Researcher: The site on this ATLF-like domain-containing protein from Eubacteriales mixes tyrosine rings with charged and polar side chains. How does an antibody Fv cover the rings while compensating the polar groups for the water they lose?

The target sequence is: MAPLLDSRVLKAYQELHFDITIDGSVSYAGYFDARKQSITLREESDTVYHELGHFVAFIAGNVDTKANFQAIYQQEKNSFTGSRRIYAIQNASEYFAECFREYTLNPATLKSTCPQTFEAITNALDKITDNQVAQAKAFYGSIWTK

The starting Fv, numbered sequentially along each chain, is: VH: DVQLQESGPSLVKPSQTLSLTCSVTGDPSLVDLASWIRKFPGNRLEYMGYVSFKGNTYYNPSLKSRISITRDTSKNQYYLDLNSVTTEDTATYYCANDDLDYWGQGTLVTVSA VL: DIVLTQSPATLSVTPGNSVSLSCRASQSIDIFVHWYQQKSHESPRLLIKAANKLESGIPSRFSGSGSGTDFTLSINSVETEDFGMYFCQQYFNQPLTFGGGTKLEIK

Predicted starting complex, target first:
């Protein structure tokens, strides 16, 4: 359940046949797997927004791996005030995902503390278009089974 | 609620590899990172590094290439290997979670000929 | 590395009195300081997160304050169970570092 989720993310997630599974037997709070087209959560929680952040980075063209976002991460990671700081700032990918959770849940705080990260997430969301979804299907369709 | 417990040898000879295990019981989702910390005689604490449940690692540069931290998610266990030990590596070794709010009881490792 | 300097190294106090323990960082670490208590033969116990947030289950006589480079742990009306070592720890940047500790002992 992700009631605060941006409608562009929800639409893309569903059109690409990704799912969300609750599995109390897993040893982690949440896990995003683009190859399996899934998010797995140990229990229903706001962790879903962290994992959906990984989806956003993925569908927006692997934003978390690009040099411009890596530079923003290095510049702003130490201003991050959200929970699980040590985990969140370990690398740019986890930072993006946790900042997407903050973008969704606490946008004013994130904008104030990490303004370039906030803008990077806004720009990533703007890249989630019907054309981007179609390109993802074309590129990954031979790998995906759903 | 989660519990962490260190295990391994209490005596290691110089030049050998110190190998320790951190076993996690209770809610493993509270351990997204497993950290290793050691306390030297004289009460100095040193952060050694971590491994995430996804396998990403960080190692303190002070340990250079002597350290390896690994995990086995199927066993909820995390491992510390410290190579080429000297008497200066004598310390109490702790594992801890992401926020360092859950610590194991610690295990004293003495490095002696 | 970020150096944390704790003072005093030893603080002798009569139970019932209040004390303040200092932690000074070699550079700004914003609010990203934890405080720990460690008694003999025990693991560290988290008291204060993020400079001033009291951890669940910790008595309200403990409090933290500060930001930037100067941080304080305060214990109001010290009890006999409070004697032991106190460490500050920064989590602003890697490697994580700890202060040298303050020993709180009975006077």
């Amino acid at each position: 359940m992700a009631p605060l989720l941006d409608s562009r993310v929800l639409k893309a997630y569903q059109e690409l046949h990704f799912d969300i599974t609750i599995d109390g037997s897993v040893s982690y709070a949440g896990y995003f797997d683009a190859r399996k087209q899934s998010i797995t959560l140990r229990e229903e929680s706001d962790t879903v927004y962290h994992e959906l952040g990984h989806f956003v980075a993925f569908i927006a063209g692997n934003v978390d791996t690009k040099a411009n976002f890596q530079a923003i991460y290095q510049q702003e990671k130490n201003s991050f005030t959200g929970s699980r700081r040590i985990y969140a700032i370990q690398n740019a990918s986890e930072y993006f995902a946790e900042c997407f959770r903050e973008y969704t849940l606490n946008p004013a705080t994130l904008k104030s503390t990490c303004p370039q990260t906030f803008e990077a997430i806004t720009n990533a969301l703007d890249k989630i278009t019907d054309n981007q979804v179609a390109q993802a299907k074309a590129f990954y369709g031979s790998i995906w089974t759903k | 609620d989660v519990q962490l417990q260190e295990s391994g040898p209490s005596l290691v000879k110089p030049s050998q590899t110190l190998s320790l295990t951190c076993s996690v019981t209770g809610d493993p989702s509270l351990v997204d990172l497993a950290s290793w910390i050691r306390k030297f005689p004289g009460n100095r604490l040193e952060y050694m590094g971590y491994v995430s449940f996804k396998g990403n690692t960080y190692y303190n540069p002070s340990l250079k290439s002597r350290i390896s931290i690994t995990r086995d998610t199927s066993k909820n266990q995390y491992y510390l290997d410290l190579n080429s030990v000297t008497t200066e590596d004598t310390a109490t070794y702790y594992c801890a979670n992401d926020d360092l709010d859950y610590w194991g009881q610690g295990t004293l490792v003495t490095v002696s000929a | 590395d970020i150096v944390l300097t704790q003072s005093p190294a030893t603080l002798s106090v009569t139970p019932g009195n209040s004390v303040s323990l200092s932690c000074r960082a070699s550079q700004s670490i914003d609010i990203f300081v934890h405080w720990y208590q460690q008694k003999s033969h025990e693991s560290p116990r988290l008291l204060i997160k993020a400079a001033n947030k009291l951890e669940s289950g910790i008595p309200s006589r403990f409090s933290g304050s500060g930001s930037g480079t100067d941080f304080t742990l305060s214990i109001n009306s010290v009890e006999t169970e409070d004697f032991g070592m106190y460490f500050c720890q920064q989590y602003f940047n890697q490697p994580l570092t700890f202060g040298g500790g303050t020993k709180l002992e009975i006077k």

Modeller: Every structure and outcome here is predicted, and none is measured. The starting Fv, our initial baseline, has no reliably placed pose.

Researcher: What does heavy Pro28→Ala do in CDR-H1?

Modeller: Computed binding goes down. Alanine frees a backbone that proline restrains, but neither version docks convincingly, so contacts cannot supply a reason.

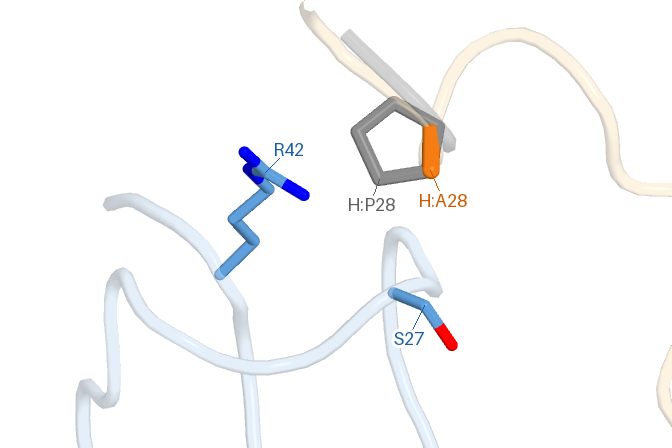
Heavy Pro28→Ala near target Ser27 and Arg42, with the old side chain gray, the new one orange and target residues blue. Each close-up shows one of several predicted models, with close polar atoms joined by dashes; the discussion ignores those that don't recur across predictions.

Researcher: And next door, heavy Ser29→Gly?

Modeller: This mutant is predicted to bind more weakly. Glycine may loosen the loop, though the pose remains uncertain.

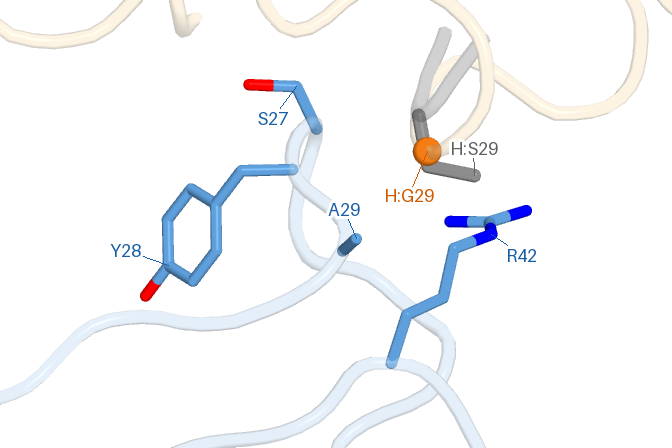
Heavy Ser29→Gly with target Ser27, Tyr28, Ala29 and Arg42.

Researcher: What about heavy Leu33→Val in the same loop?

Modeller: It is inferior by the score. Valine is shorter and branches nearer the backbone, but there is no dependable interface to interpret.

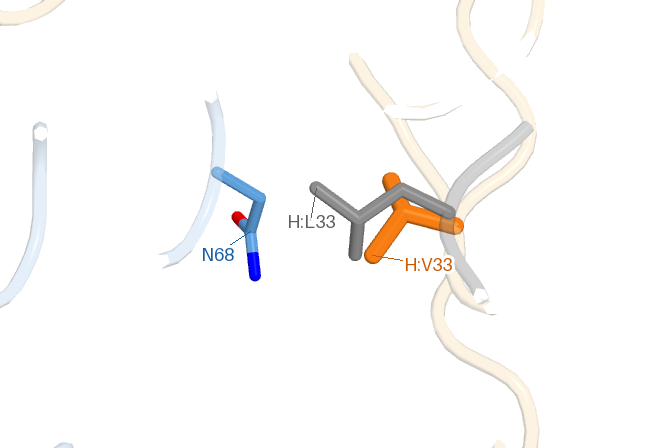
Heavy Leu33→Val near target Asn68, with the old binder laid onto the new pose.

Researcher: How does heavy Phe53→Gln fare in CDR-H2?

Modeller: Computed binding drops. An aromatic ring gives way to a flexible amide and the docking stays unresolved, so the starting Fv remains the baseline.

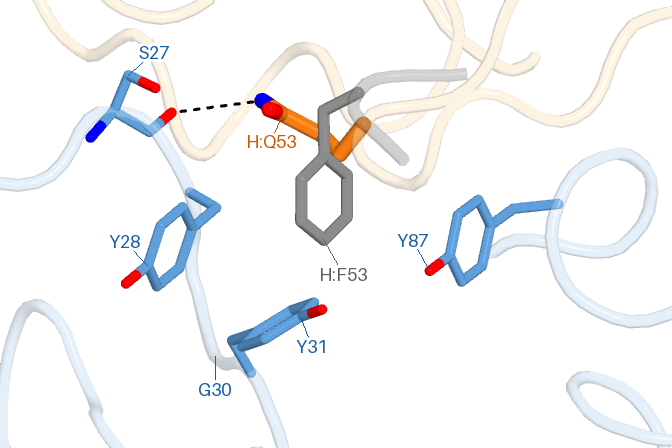
Heavy Phe53→Gln with target Tyr28, Tyr31 and Tyr87.

Researcher: And light Phe92→Tyr, in CDR-L3?

Modeller: It is predicted to bind more tightly and becomes the baseline. A credible pose emerges, with light Tyr92 resting against target Asn78 and its backbone hydrogen-bonding to target Arg85. The added hydroxyl may suit these polar surroundings, although it is not what makes that bond.

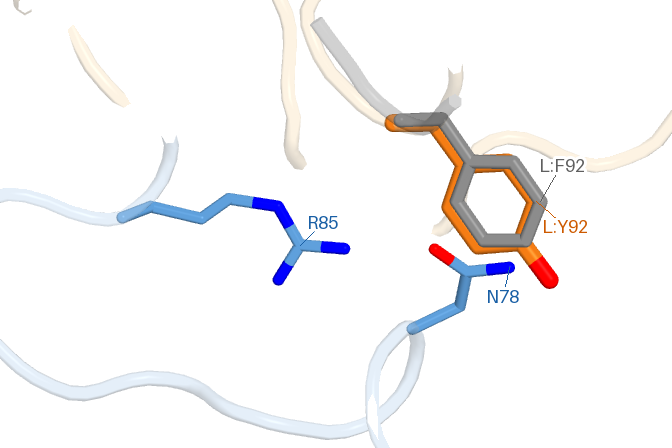
Light Phe92→Tyr with target Asn78 and Arg85.

Researcher: What follows from adding light Asn93→Asp beside it?

Modeller: Computed binding goes up sharply, and the mutation is kept. The asparagine only grazes target Asn78, whereas the aspartate packs against it. The negative charge may also suit nearby target Lys77, but no salt bridge appears, so the contacts only partly explain the gain.

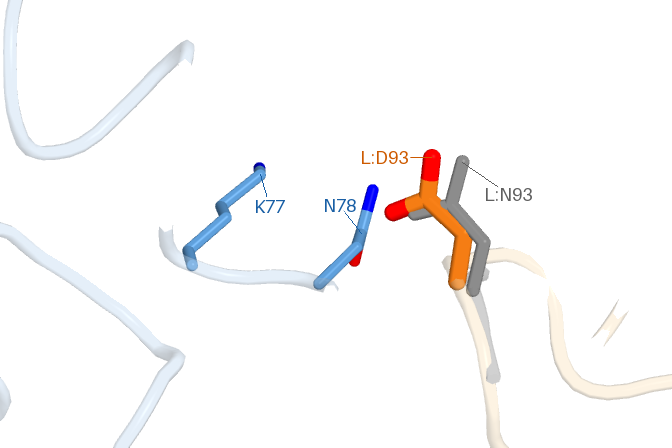
Light Asn93→Asp with target Lys77 and Asn78.

Researcher: On that baseline, what does heavy Phe53→Tyr do?

Modeller: The mutant is inferior by the score. Phenylalanine nestles against target Tyr28, Tyr31 and Tyr87. Tyrosine hydrogen-bonds to the backbone of target Gly30 but gives up Tyr31. Elsewhere, heavy Lys54 gains a hydrogen bond to target His54, while heavy Asp98 loses its salt bridge to target Arg84. The new bonds apparently do not repay those losses.

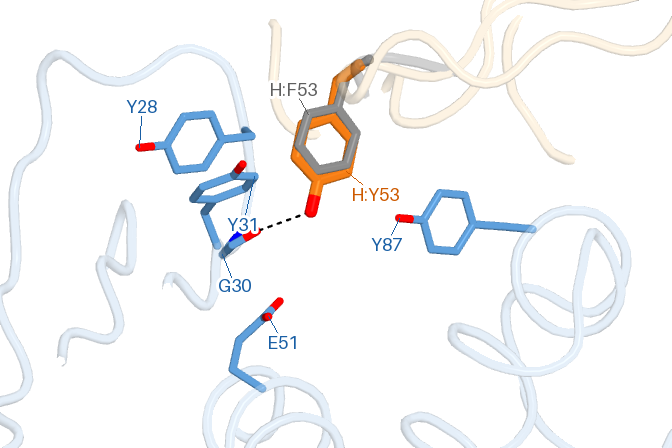
Heavy Phe53→Tyr with target Tyr28, Gly30, Tyr31 and Tyr87.

Researcher: And heavy Phe53→Val?

Modeller: It is predicted to bind more weakly. Of the target's tyrosines, valine reaches only Tyr28. Heavy Lys54 picks up a hydrogen bond to target His54 and packing against target Glu94, evidently not enough. Taken with glutamine and tyrosine, this suggests the position favors a full ring without a polar tip.

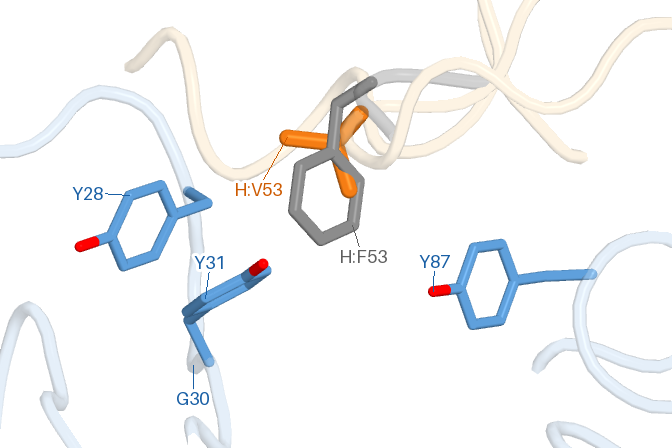
Heavy Phe53→Val with target Tyr28, Tyr31 and Tyr87.

Researcher: What happens with heavy Pro28→Asn?

Modeller: Computed binding falls. Proline lies against target Ser27 and Arg42, and asparagine retains only Ser27. Heavy Ser29 loses its backbone-to-backbone hydrogen bond with that serine, and light Asp93 loses its packing on target Asn78. Proline probably holds the loop in shape, which would fit the alanine result too.

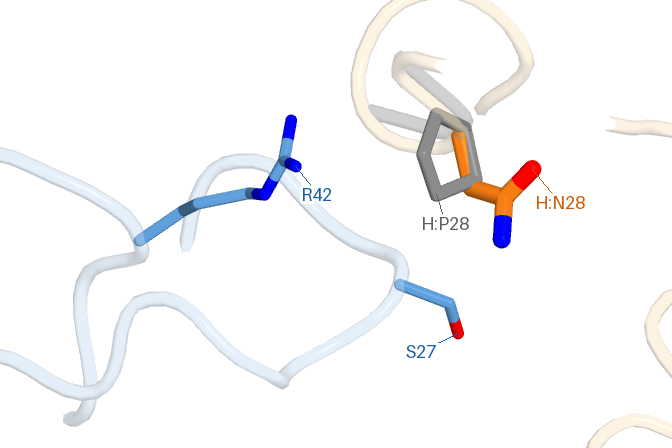
Heavy Pro28→Asn with target Ser27 and Arg42.

Researcher: How about heavy Lys54→Ile, in CDR-H2?

Modeller: It is far inferior by the score. Lysine lies along target Tyr31 and forms a salt bridge with target Glu94. Isoleucine cannot pair with that charge, which may be why the mutant no longer settles into a reliable pose.

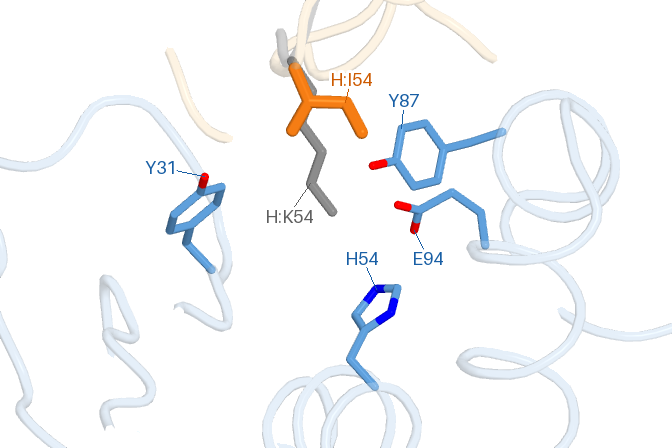
Heavy Lys54→Ile laid onto the earlier design's pose, with target Tyr31 and Glu94.

Researcher: And light Phe32→Arg, in CDR-L1?

Modeller: The mutant is predicted to bind much more weakly. The ring packs against target Thr81 and Arg85, while with arginine the docking becomes uncertain. A positive charge close to target Arg84 and Arg85 is plausibly repelled.

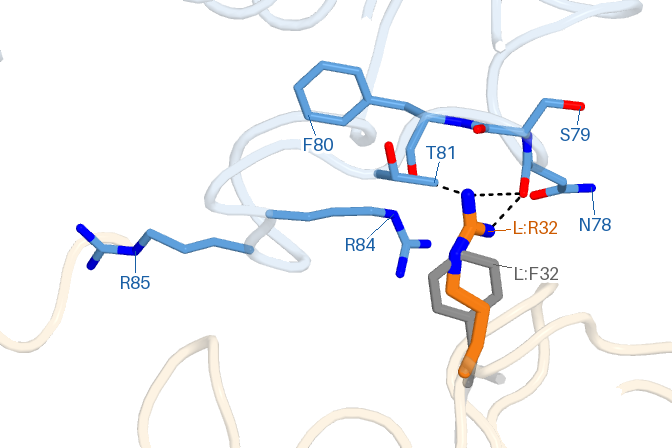
Light Phe32→Arg with target Thr81, Arg84 and Arg85.

Researcher: What does heavy Asp32→Pro do in CDR-H1?

Modeller: Computed binding rises greatly, making this the new baseline. Proline keeps the aspartate's packing against target Arg84 and Tyr87 but forfeits its salt bridge to Arg84. The backbone of heavy Leu30 now hydrogen-bonds to that arginine, and heavy Asp98 gains contact with target Tyr87, though heavy Leu33 leaves target Ile86. A stiffer loop may position its neighbors better, and the salt bridge may be dispensable because heavy Asp98 also pairs with target Arg84.

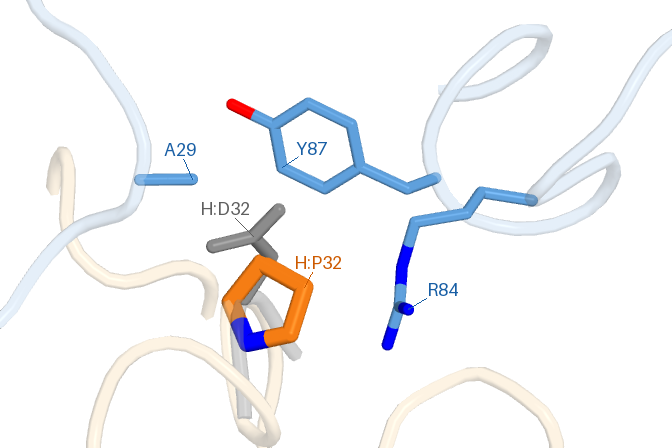
Heavy Asp32→Pro with target Ala29, Arg84 and Tyr87.

Researcher: With that in place, what about heavy Leu33→Thr?

Modeller: By the score, it is far inferior. Leucine leans on target Tyr87, and the threonine mutant has no trustworthy pose. Like valine, threonine is shorter and branches near the backbone, so leucine's nonpolar reach may be what matters.

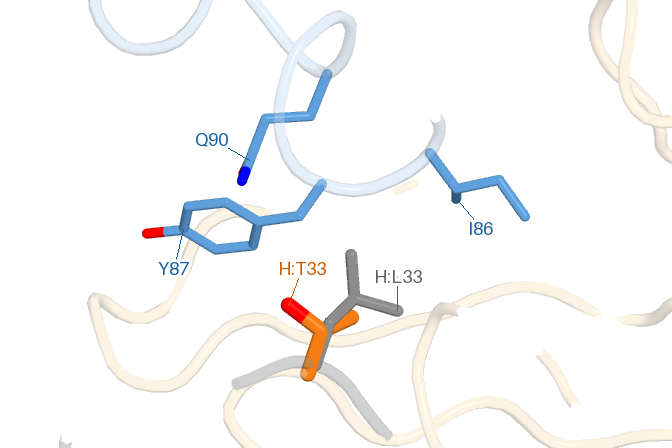
Heavy Leu33→Thr laid onto the earlier design's pose, with target Ile86, Tyr87 and Gln90.

Researcher: And heavy Lys54→Asn?

Modeller: It is predicted to bind more weakly. Asparagine merely brushes target Glu94, losing both the salt bridge and the packing on target Tyr31. As with isoleucine, the likely shortfall is lysine's combination of length and charge.

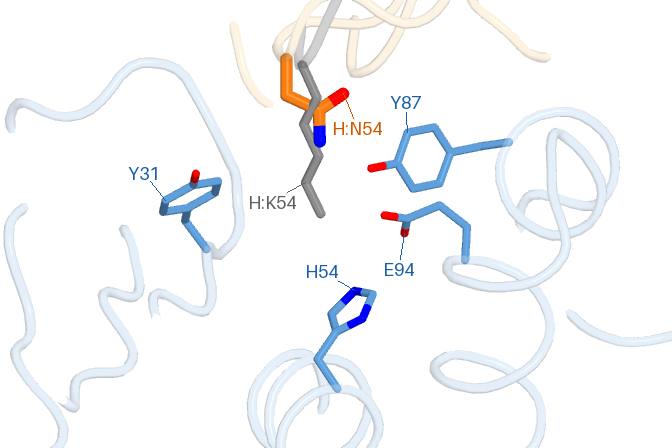
Heavy Lys54→Asn with target Tyr31 and Glu94.

Researcher: What comes of heavy Tyr50→Ile, in CDR-H2?

Modeller: Computed binding goes down steeply, and the pose becomes unreliable. The tyrosine makes only glancing contact with target Gln90, which hardly explains so large a loss. It may instead support the Fv's own loops.

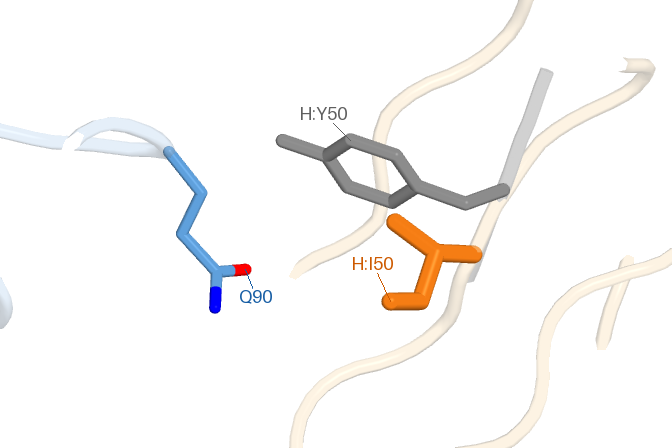
Heavy Tyr50→Ile with target Gln90.

Researcher: Which design comes out best overall?

Modeller: The one carrying light Phe92→Tyr, light Asn93→Asp and heavy Asp32→Pro. It has a confidently modelled interface and is predicted to bind far more tightly than the start.

Its sequence is: VH: DVQLQESGPSLVKPSQTLSLTCSVTGDPSLVPLASWIRKFPGNRLEYMGYVSFKGNTYYNPSLKSRISITRDTSKNQYYLDLNSVTTEDTATYYCANDDLDYWGQGTLVTVSA VL: DIVLTQSPATLSVTPGNSVSLSCRASQSIDIFVHWYQQKSHESPRLLIKAANKLESGIPSRFSGSGSGTDFTLSINSVETEDFGMYFCQQYYDQPLTFGGGTKLEIK

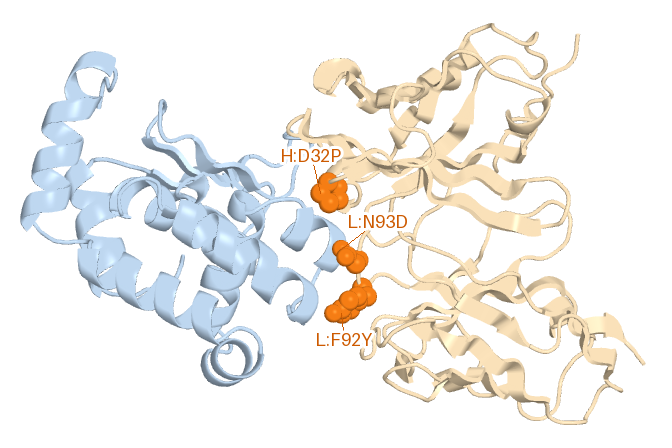
The final complex, target pale blue and binder pale orange, with side chains that differ from the start as orange spheres.

Researcher: So what does this target want from a binder?

Modeller: The predictions favor nonpolar cover for its tyrosines: heavy Phe53 against target Tyr28, Tyr31 and Tyr87, with heavy Pro32 and Leu33 also on Tyr87. Prolines at heavy 28 and 32 suit a loop that hydrogen-bonds through its backbone to target Ser27 and Arg84. A long, positive side chain at heavy 54 meets target Glu94. Heavy Asp27 and Asp98 pair with target Arg42 and Arg84 respectively, though neither is tested by mutation.

On the light chain, the predictions favor an aromatic ring at 32 against target Thr81 and Arg85, with Tyr92 and Asp93 against target Asn78. Light Tyr91 and Leu96, also untested, cover target Ile86.

They argue against adding positive charge beside the target's arginines, shortening heavy Leu33 or Lys54, trading the packing of heavy Phe53 for a hydrogen bond, or assuming that heavy Tyr50 is expendable because it makes so little contact.